Shaping a nanobody around a phenylalanine on an FHA domain

A phenylalanine sits in a loop near the start of this target, an FHA domain-containing protein from unclassified Acidobacteriota. An arginine lies along the same loop, and leucine and valine side chains form a greasy patch nearby. The binder is a nanobody, numbered sequentially along its chain. All the structures and outcomes here are model predictions, untested by experiment.

The target sequence: MVPSGAEDSTVKATSFGRNLRLPAGKRVSLYVASGPEKGRTHVCKQPLVAIGRGNVDLVLEDPQVSQSHCVVEIMGERILLRDLGSTNGTYVNGRPVREVALEHMSEFRVGDHTIVLLVSPSEAPG

The starting nanobody: QVQLQESGGGLVQAGGSLRLSCAASGGTGGIENMAWFRQAPGKAREFAAGIDLDDGETDYEDSVKGRFTISRDNAKNTMYLQMNSLKPEDTAVYYCAAIEVWYRPETGKNPMNFYWGKGTQVTVSS

In silico complex, binder last:
């Protein structure tokens, strides 16, 4: 087992910084592929996209989802999914994660929702 | 829940200065990180400046470094952005952002909430 250095004792709080930026010429979207809100697409308009039941960027109506459950951190071409200390966890491939890199078509589960990360060419200038 | 109230926006001539304020109120956790993001017409919301309220460390997007200064008044939960040498390219809606954290060692988790303010318009005329 190789633990990540930042995750051994506590989940490091997400911090704002200049590395947070959307990828040039691309659109990042979150597609709800299953669950109560199946079919929704959220186009990411900022590089830090909170997911949860509360006042967040992608709102999921799900009692198993925390108010601020997880966040997608977009650092140009590098995209990370980070659990924000959620009660029920954030899952990739059936396993709870604290932080994991995402790629186009990566899936993750939050409550009863499966979400797919989509990275596509953008028609609009960035 | 934390409420964020921005103020200080307005119309200014190129080369001028403005000082934005963001007052945080409410909530039951600690505010550990705050930032200003901005959204120019037709563009995504982008990081401008951030401050870690625990150690005072700051970060700036390259195009504003040396012209903008982020600061805080922790006694009032208020963050400021001093914007000098303003350019027409700085025209945007400026959003305050904050991270609220609870330290709950009995659960082994530190839940977090993210908040966006409603924004304040800054317009820099040439």
């Amino acid at each position: 087992m190789v633990p990540s250095g930042a995750e051994d004792s506590t989940v490091k709080a997400t911090s704002f910084g200049r590395n947070l930026r959307l990828p040039a010429g691309k659109r990042v979207s979150l597609y709800v592929a299953s669950g109560p809100e199946k079919g929704r697409t959220h186009v990411c308009k900022q590089p830090l996209v909170a997911i949860g039941r509360g006042n967040v960027d992608l709102v999921l109506e799900d009692p198993q989802v925390s108010q601020s459950h997880c966040v997608v951190e977009i650092m140009g071409e590098r995209i990370l999914l980070r659990d924000l200390g959620s009660t029920n966890g954030t899952y990739v491939n059936g396993r709870p994660v604290r932080e994991v890199a995402l790629e186009h078509m990566s899936e993750f589960r939050v409550g009863d929702h499966t979400i797919v990360l989509l990275v596509s060419p953008s028609e609009a200038p960035g | 829940q934390v409420q964020l109230q921005e103020s200080g926006g307005g119309l200014v001539q190129a080369g001028g200065s403005l000082r934005l304020s963001c007052a945080a109120s409410g909530g039951t956790g600690g505010i550990e990180n705050m930032a200003w993001f901005r959204q120019a017409p037709g563009k995504a919301r982008e990081f401008a400046a951030g401050i870690d309220l625990d150690d005072g460390e700051t970060d700036y997007e390259d195009s504003v470094k040396g012209r903008f200064t982020i600061s805080r008044d922790n006694a009032k939960n208020t963050m400021y952005l001093q914007m000098n040498s303003l350019k027409p390219e700085d025209t945007a809606v400026y959003y305050c952002a904050a991270i609220e954290v609870w330290y709950r060692p009995e659960t082994g988790k530190n839940p977090m909430n993210f908040y966006w303010g409603k924004g304040t318009q800054v317009t820099v005329s040439s």

That phenylalanine is the target's Phe16. At the start, the nanobody surrounds it with Asn33 and Ala35 from CDR1, Phe37 and Phe47 from the framework, and Ala97 and Ile99 from CDR3. Each variant is built on and compared with the working design, the best one so far.

The first variant combines K109Y, P111A and F114N in CDR3, and computed binding goes down sharply. The model cannot place it reliably. In the starting design, Lys109 hydrogen-bonds to the backbone of the target's Ser86 and Thr87, Pro111 grazes Leu84 and Gly85, and Phe114 rests against a patch that includes Leu48, Val71 and Leu84. Asparagine seems a poor partner for that patch, but the three mutations cannot be separated here.

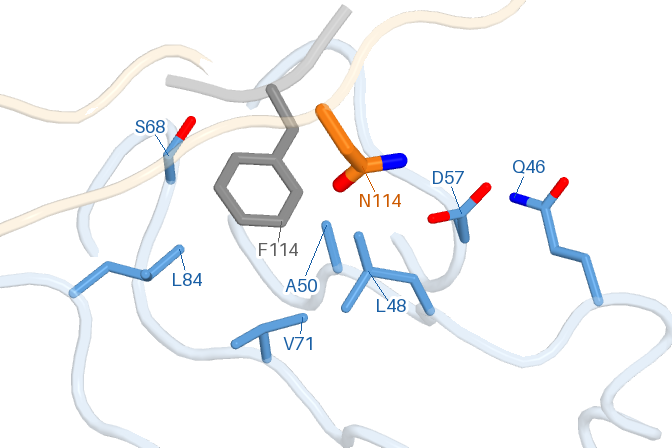
F114N near the target's Leu48, Val71 and Leu84, with the old side chain in gray, the new one in orange and target residues in blue. These views use one predicted model apiece and draw its polar contacts as dashes; the text counts only contacts that most of the models share.

N33V, in CDR1, comes out far behind in the prediction. Asn33 lies against the target's Ser15 and Phe16, while the valine variant has no dependable binding mode. A branched, nonpolar side chain may fit badly at this partly polar edge of the loop.

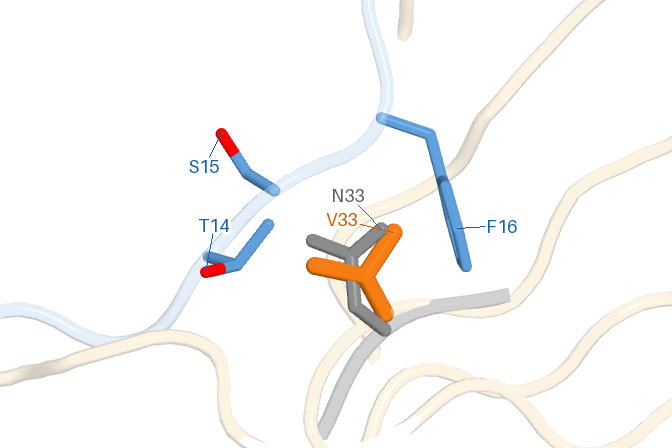
N33V, laid onto the earlier design's pose, beside the target's Thr14, Ser15 and Phe16.

For D59W, in CDR2, the predicted effect is strongly negative. Asp59 forms a salt bridge with the target's Arg18 and hydrogen-bonds to its backbone. Tryptophan adds bulk and removes the charge, which probably explains why no convincing complex emerges.

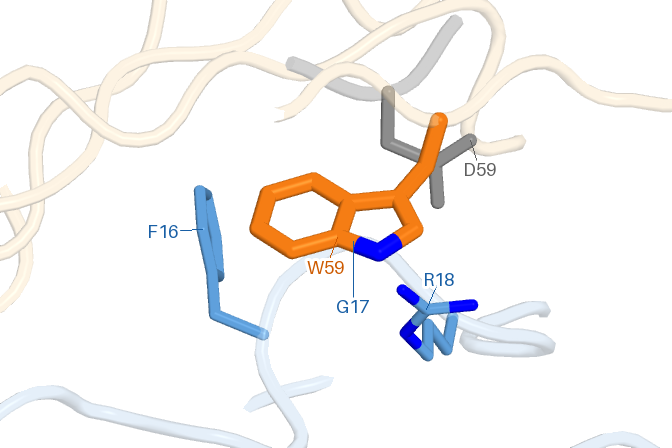
D59W with the target's Phe16, Gly17 and Arg18.

With D59Y, A98V and F114M together, computed binding again goes down steeply. Tyrosine cannot form Asp59's salt bridge, methionine replaces the ring on the greasy patch, and valine enlarges a CDR3 residue that only brushes the target's Phe16. The placement is uncertain, and any of these could contribute.

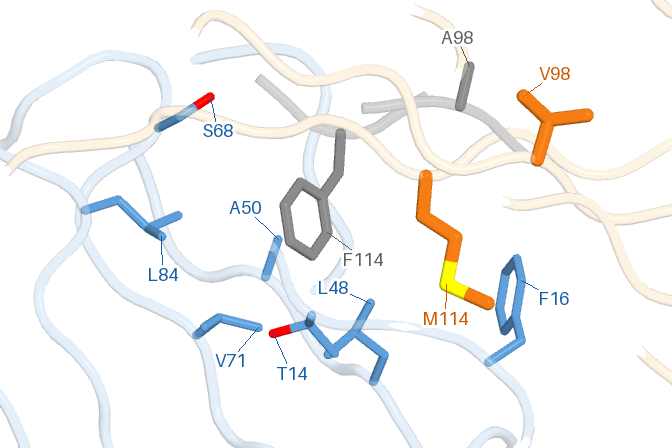
F114M and A98V with target residues including Phe16, Leu48, Val71 and Leu84.

I99R, in CDR3, comes out ahead in the prediction. Ile99 touches the target's Thr14 and Phe16, whereas arginine keeps only Phe16, and the nanobody shifts. Its Gln1 gains a hydrogen bond to the backbone of the target's Asn55, and its Asp59 gains one to Ser15. Its Phe37 trades Phe16 and Pro47 for Gly17, and Asn33 leaves Ser15. Arginine can lie well against an aromatic ring, though the benefit may come from the wider rearrangement. I99R joins the working design.

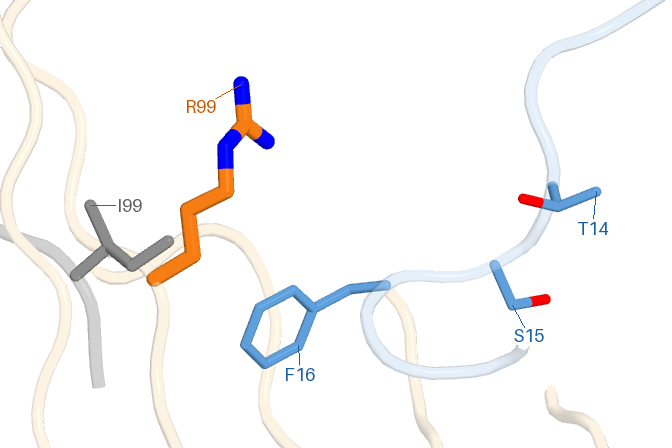
I99R beside the target's Thr14, Ser15 and Phe16.

N113I, also in CDR3, has a large negative predicted effect. Asn113 hydrogen-bonds to the target's Ser68, which an isoleucine side chain cannot do. The model no longer settles on a complex, suggesting that a polar group is useful here.

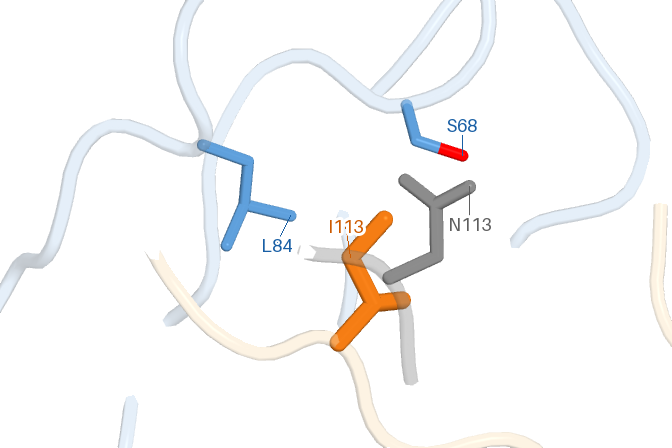
N113I near the target's Ser68 and Leu84.

A variant carrying R99E, F114Q and Y115L falls well behind in the prediction. It reverses a charge beside the target's Phe16, puts a polar amide in place of the ring that now touches Phe16, Leu48, Val71 and Leu84, and removes a tyrosine that skims Asn55. With no trustworthy structure and several changes, the cause stays open.

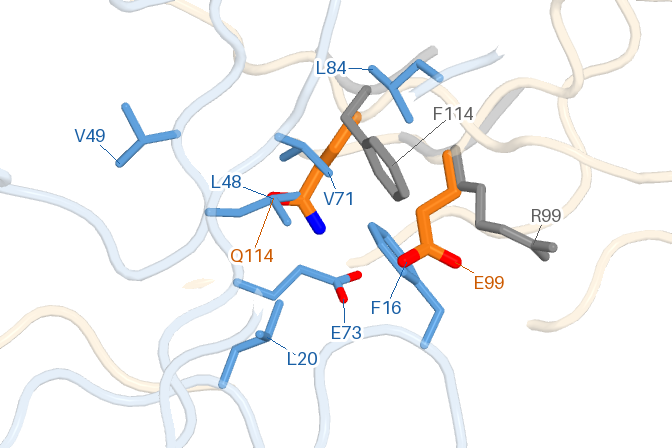
F114Q and R99E, laid onto the earlier design's pose, with target residues including Phe16, Leu48, Val71 and Leu84.

Y115R, at the end of CDR3, sends computed binding down a long way. Arginine turns the tyrosine's faint contact with the target's Asn55 into a hydrogen bond to its backbone. But the nanobody moves, its Gln1 lets go of Asn55, and its Asp59 loses the bond to Ser15. The new hydrogen bond appears to cost more than it brings.

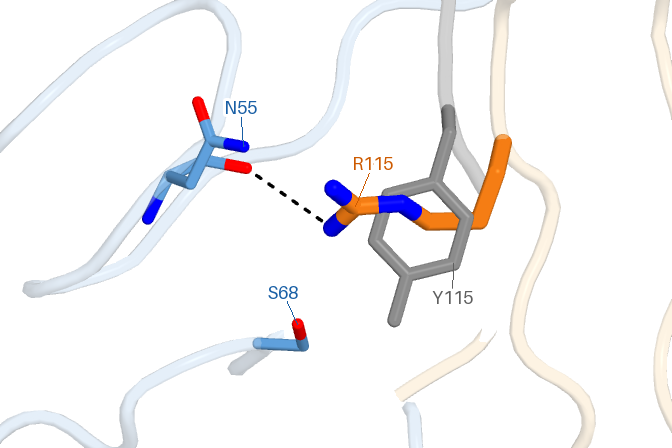
Y115R with the target's Asn55 and Ser68.

The predicted effect of A35G, in CDR1, is heavily negative. Ala35 presses its methyl group against the target's Phe16, and without it the model finds no reliable fit. Glycine may leave a gap beside the ring, loosen the nanobody's backbone, or both.

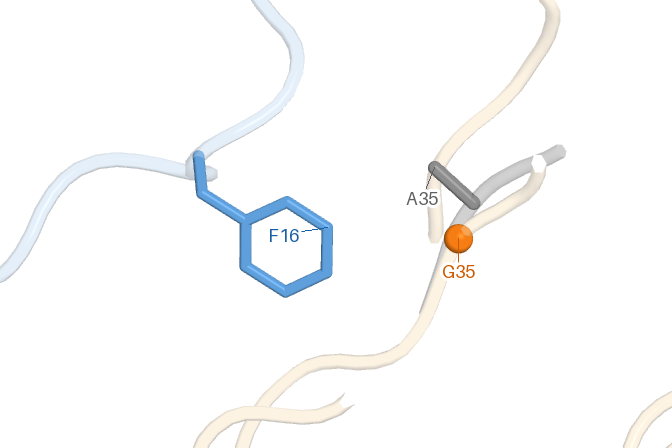
A35G next to the target's Phe16.

A97N, R99K and P111T, combined in CDR3, come out far behind in the prediction. Ala97 and Arg99 both touch the target's Phe16, while Pro111 is only in glancing contact with Leu84. Asparagine could crowd the ring, and lysine lacks arginine's flat end, but the complex is too uncertain to tell which matters.

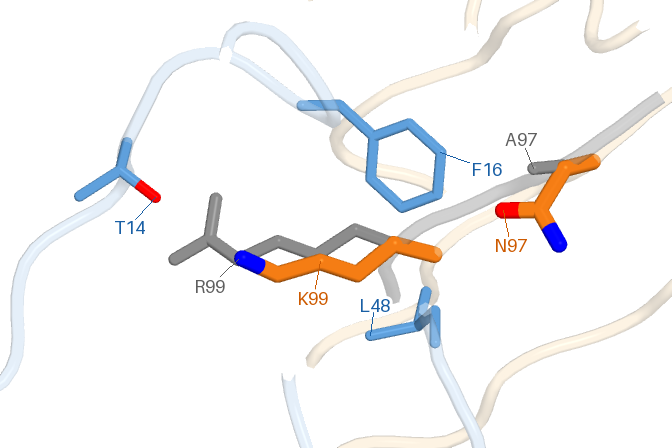
R99K and A97N near the target's Thr14, Phe16 and Leu48.

Computed binding goes down greatly with N33G, A97S and F114W. In the shifted complex, neither Gly33 nor Ser97 keeps its predecessor's contact with the target's Phe16, and Gly33 just grazes Ala13. Trp114 still reaches Phe16, Leu48 and Leu84 but misses Val71, and the nanobody's Asp59 parts from Ser15. Thinner packing around Phe16 is a plausible cause, though no single mutation can be blamed.

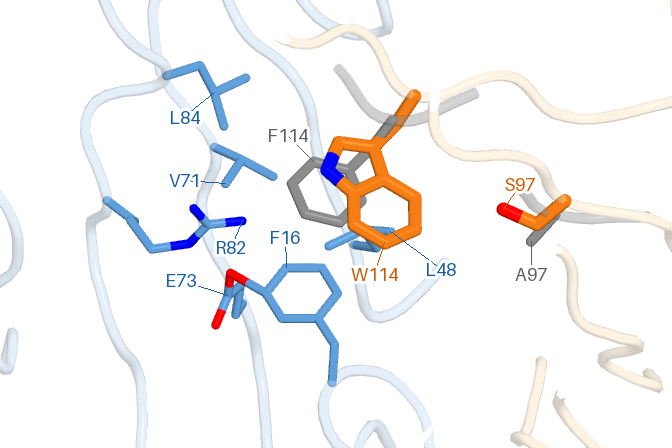
F114W and A97S with target residues including Phe16, Leu48, Val71 and Leu84.

F114M on its own has a strongly negative predicted effect. Methionine is hydrophobic, yet with it replacing the ring that spans the target's Phe16, Leu48, Val71 and Leu84, the nanobody cannot be placed with confidence. The patch seems to need a broad, rigid shape as well as a greasy one.

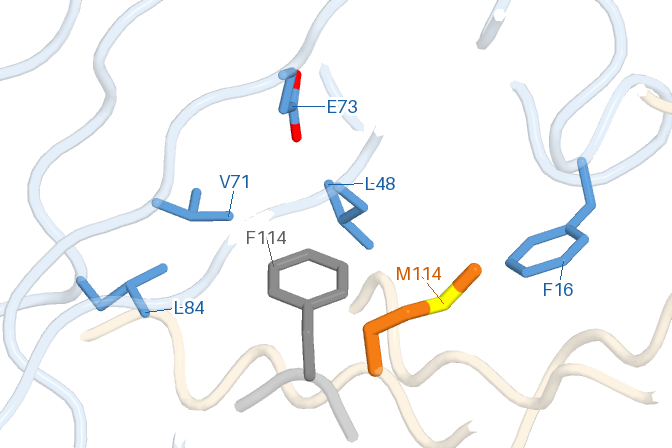
F114M among the target's Phe16, Leu48, Val71 and Leu84.

F114N alone also drives computed binding far down. Asparagine is smaller and polar, so it would probably cover the same patch poorly and leave its amide short of hydrogen-bond partners. Again no credible complex forms in the model.

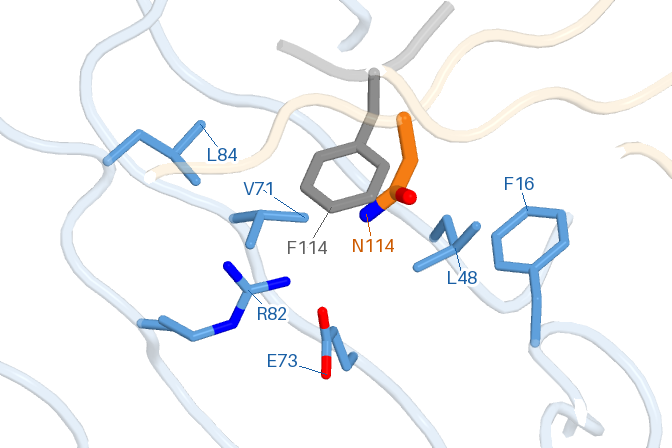
F114N facing the target's Phe16, Leu48, Val71 and Leu84.

With M112E, in CDR3, computed binding goes up. Met112 lies against the target's Leu84. Glutamate keeps that contact and adds a salt bridge to Arg82. The likely reason it suits this spot is that its short carbon stem can rest on the leucine while its charged tip reaches the arginine. The working design now carries I99R and M112E.

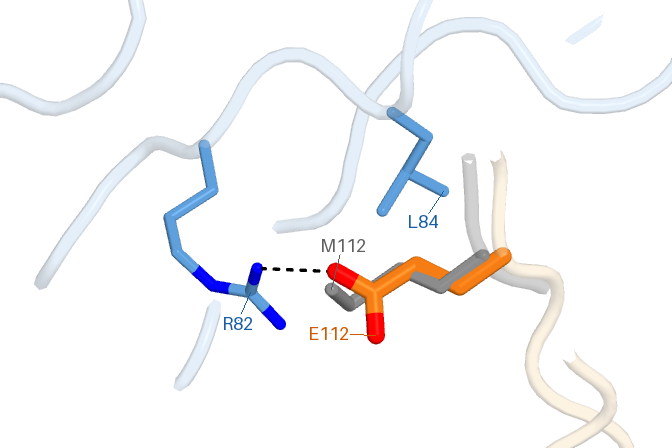
M112E with the target's Arg82 and Leu84.

E57D in CDR2, together with R99H and P111K in CDR3, has a positive predicted effect. The nanobody's residue 57 makes no lasting target contact in either form. His99 keeps the contact with the target's Phe16 and adds Ser15. Where Pro111 only brushed Leu84, Lys111 hydrogen-bonds to the backbone of Ser68 and Leu84 and lies against Gly85.

The nanobody also shifts. Its Phe37 returns to the target's Phe16 and Pro47, and its Arg45 pairs backbone to backbone with Lys45, while its Gln1 and Val2 release Asn55. Closer packing on the loop and the lysine's bonds could both help, but the credit belongs to the set. All three mutations enter the working design, with histidine replacing the earlier arginine.

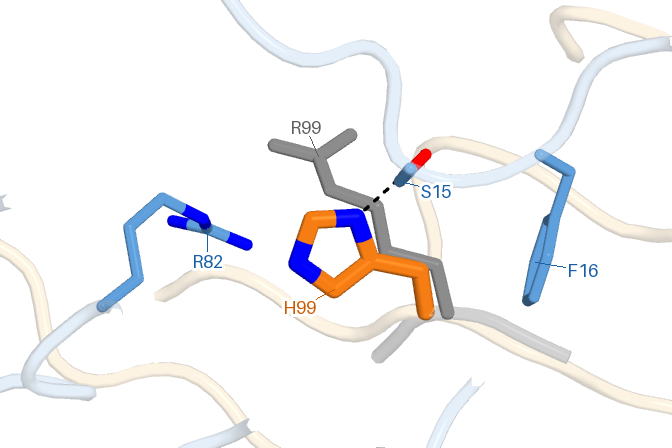
R99H with the target's Ser15, Phe16 and Arg82.

K111E leaves computed binding about level. Glutamate stays against the target's Gly85 but gives up lysine's hydrogen bonds to Ser68 and Leu84. Elsewhere, the nanobody's Glu32 and Val101 gain hydrogen bonds to the target's Ser4, and its Trp116 loses one to the target's Asp57. Either these changes offset each other or the lysine's bonds matter less than they appear to. The working design keeps Lys111.

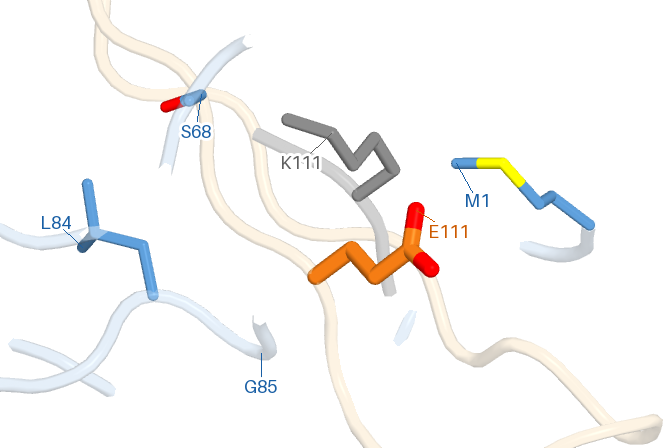
K111E near the target's Ser68, Leu84 and Gly85.

The best design overall carries E57D, I99H, P111K and M112E relative to the start. It comes out far ahead of the starting nanobody in the prediction, and its interface is modelled with confidence.

Its sequence: QVQLQESGGGLVQAGGSLRLSCAASGGTGGIENMAWFRQAPGKAREFAAGIDLDDGDTDYEDSVKGRFTISRDNAKNTMYLQMNSLKPEDTAVYYCAAHEVWYRPETGKNKENFYWGKGTQVTVSS

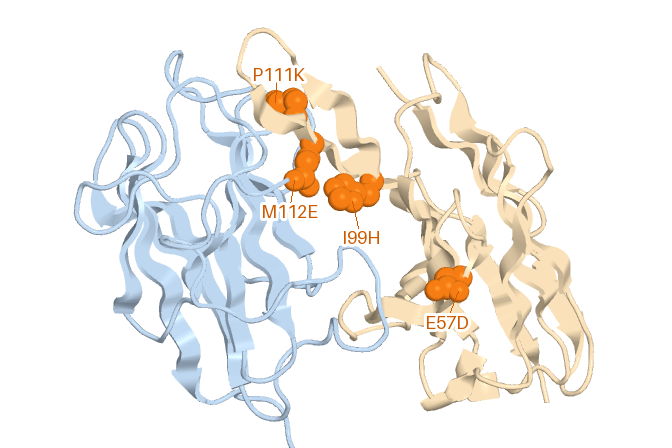
The whole final complex, with the target in pale blue, the nanobody in pale orange and the side chains that differ from the start as orange spheres.

The predictions favor a binder that closely encloses the target's Phe16. In this nanobody, that means small alanines at 35 and 97, aromatic rings at 37 and 47, and histidine or arginine at 99. Asn33 adds a polar edge, hydrogen-bonding to the target's Ser15 in the best design. Phenylalanine at 114 links Phe16 to the Leu48, Val71 and Leu84 patch, and no replacement tried there keeps up.

Around that core, the predictions favor acidic side chains facing the target's arginines, with Asp59 at Arg18 and Glu112 at Arg82, and the polar Asn113 over isoleucine. Framework Arg45 and Trp116 hold the target's Lys45, Gln46 and Asp57, while position 111 accepts either charge. The changes to avoid, by these predictions, are glycine at 35, valine at 33, a bulky aromatic in place of Asp59, a flexible or polar substitute for Phe114, and arginine at 115, where one new hydrogen bond comes with losses elsewhere.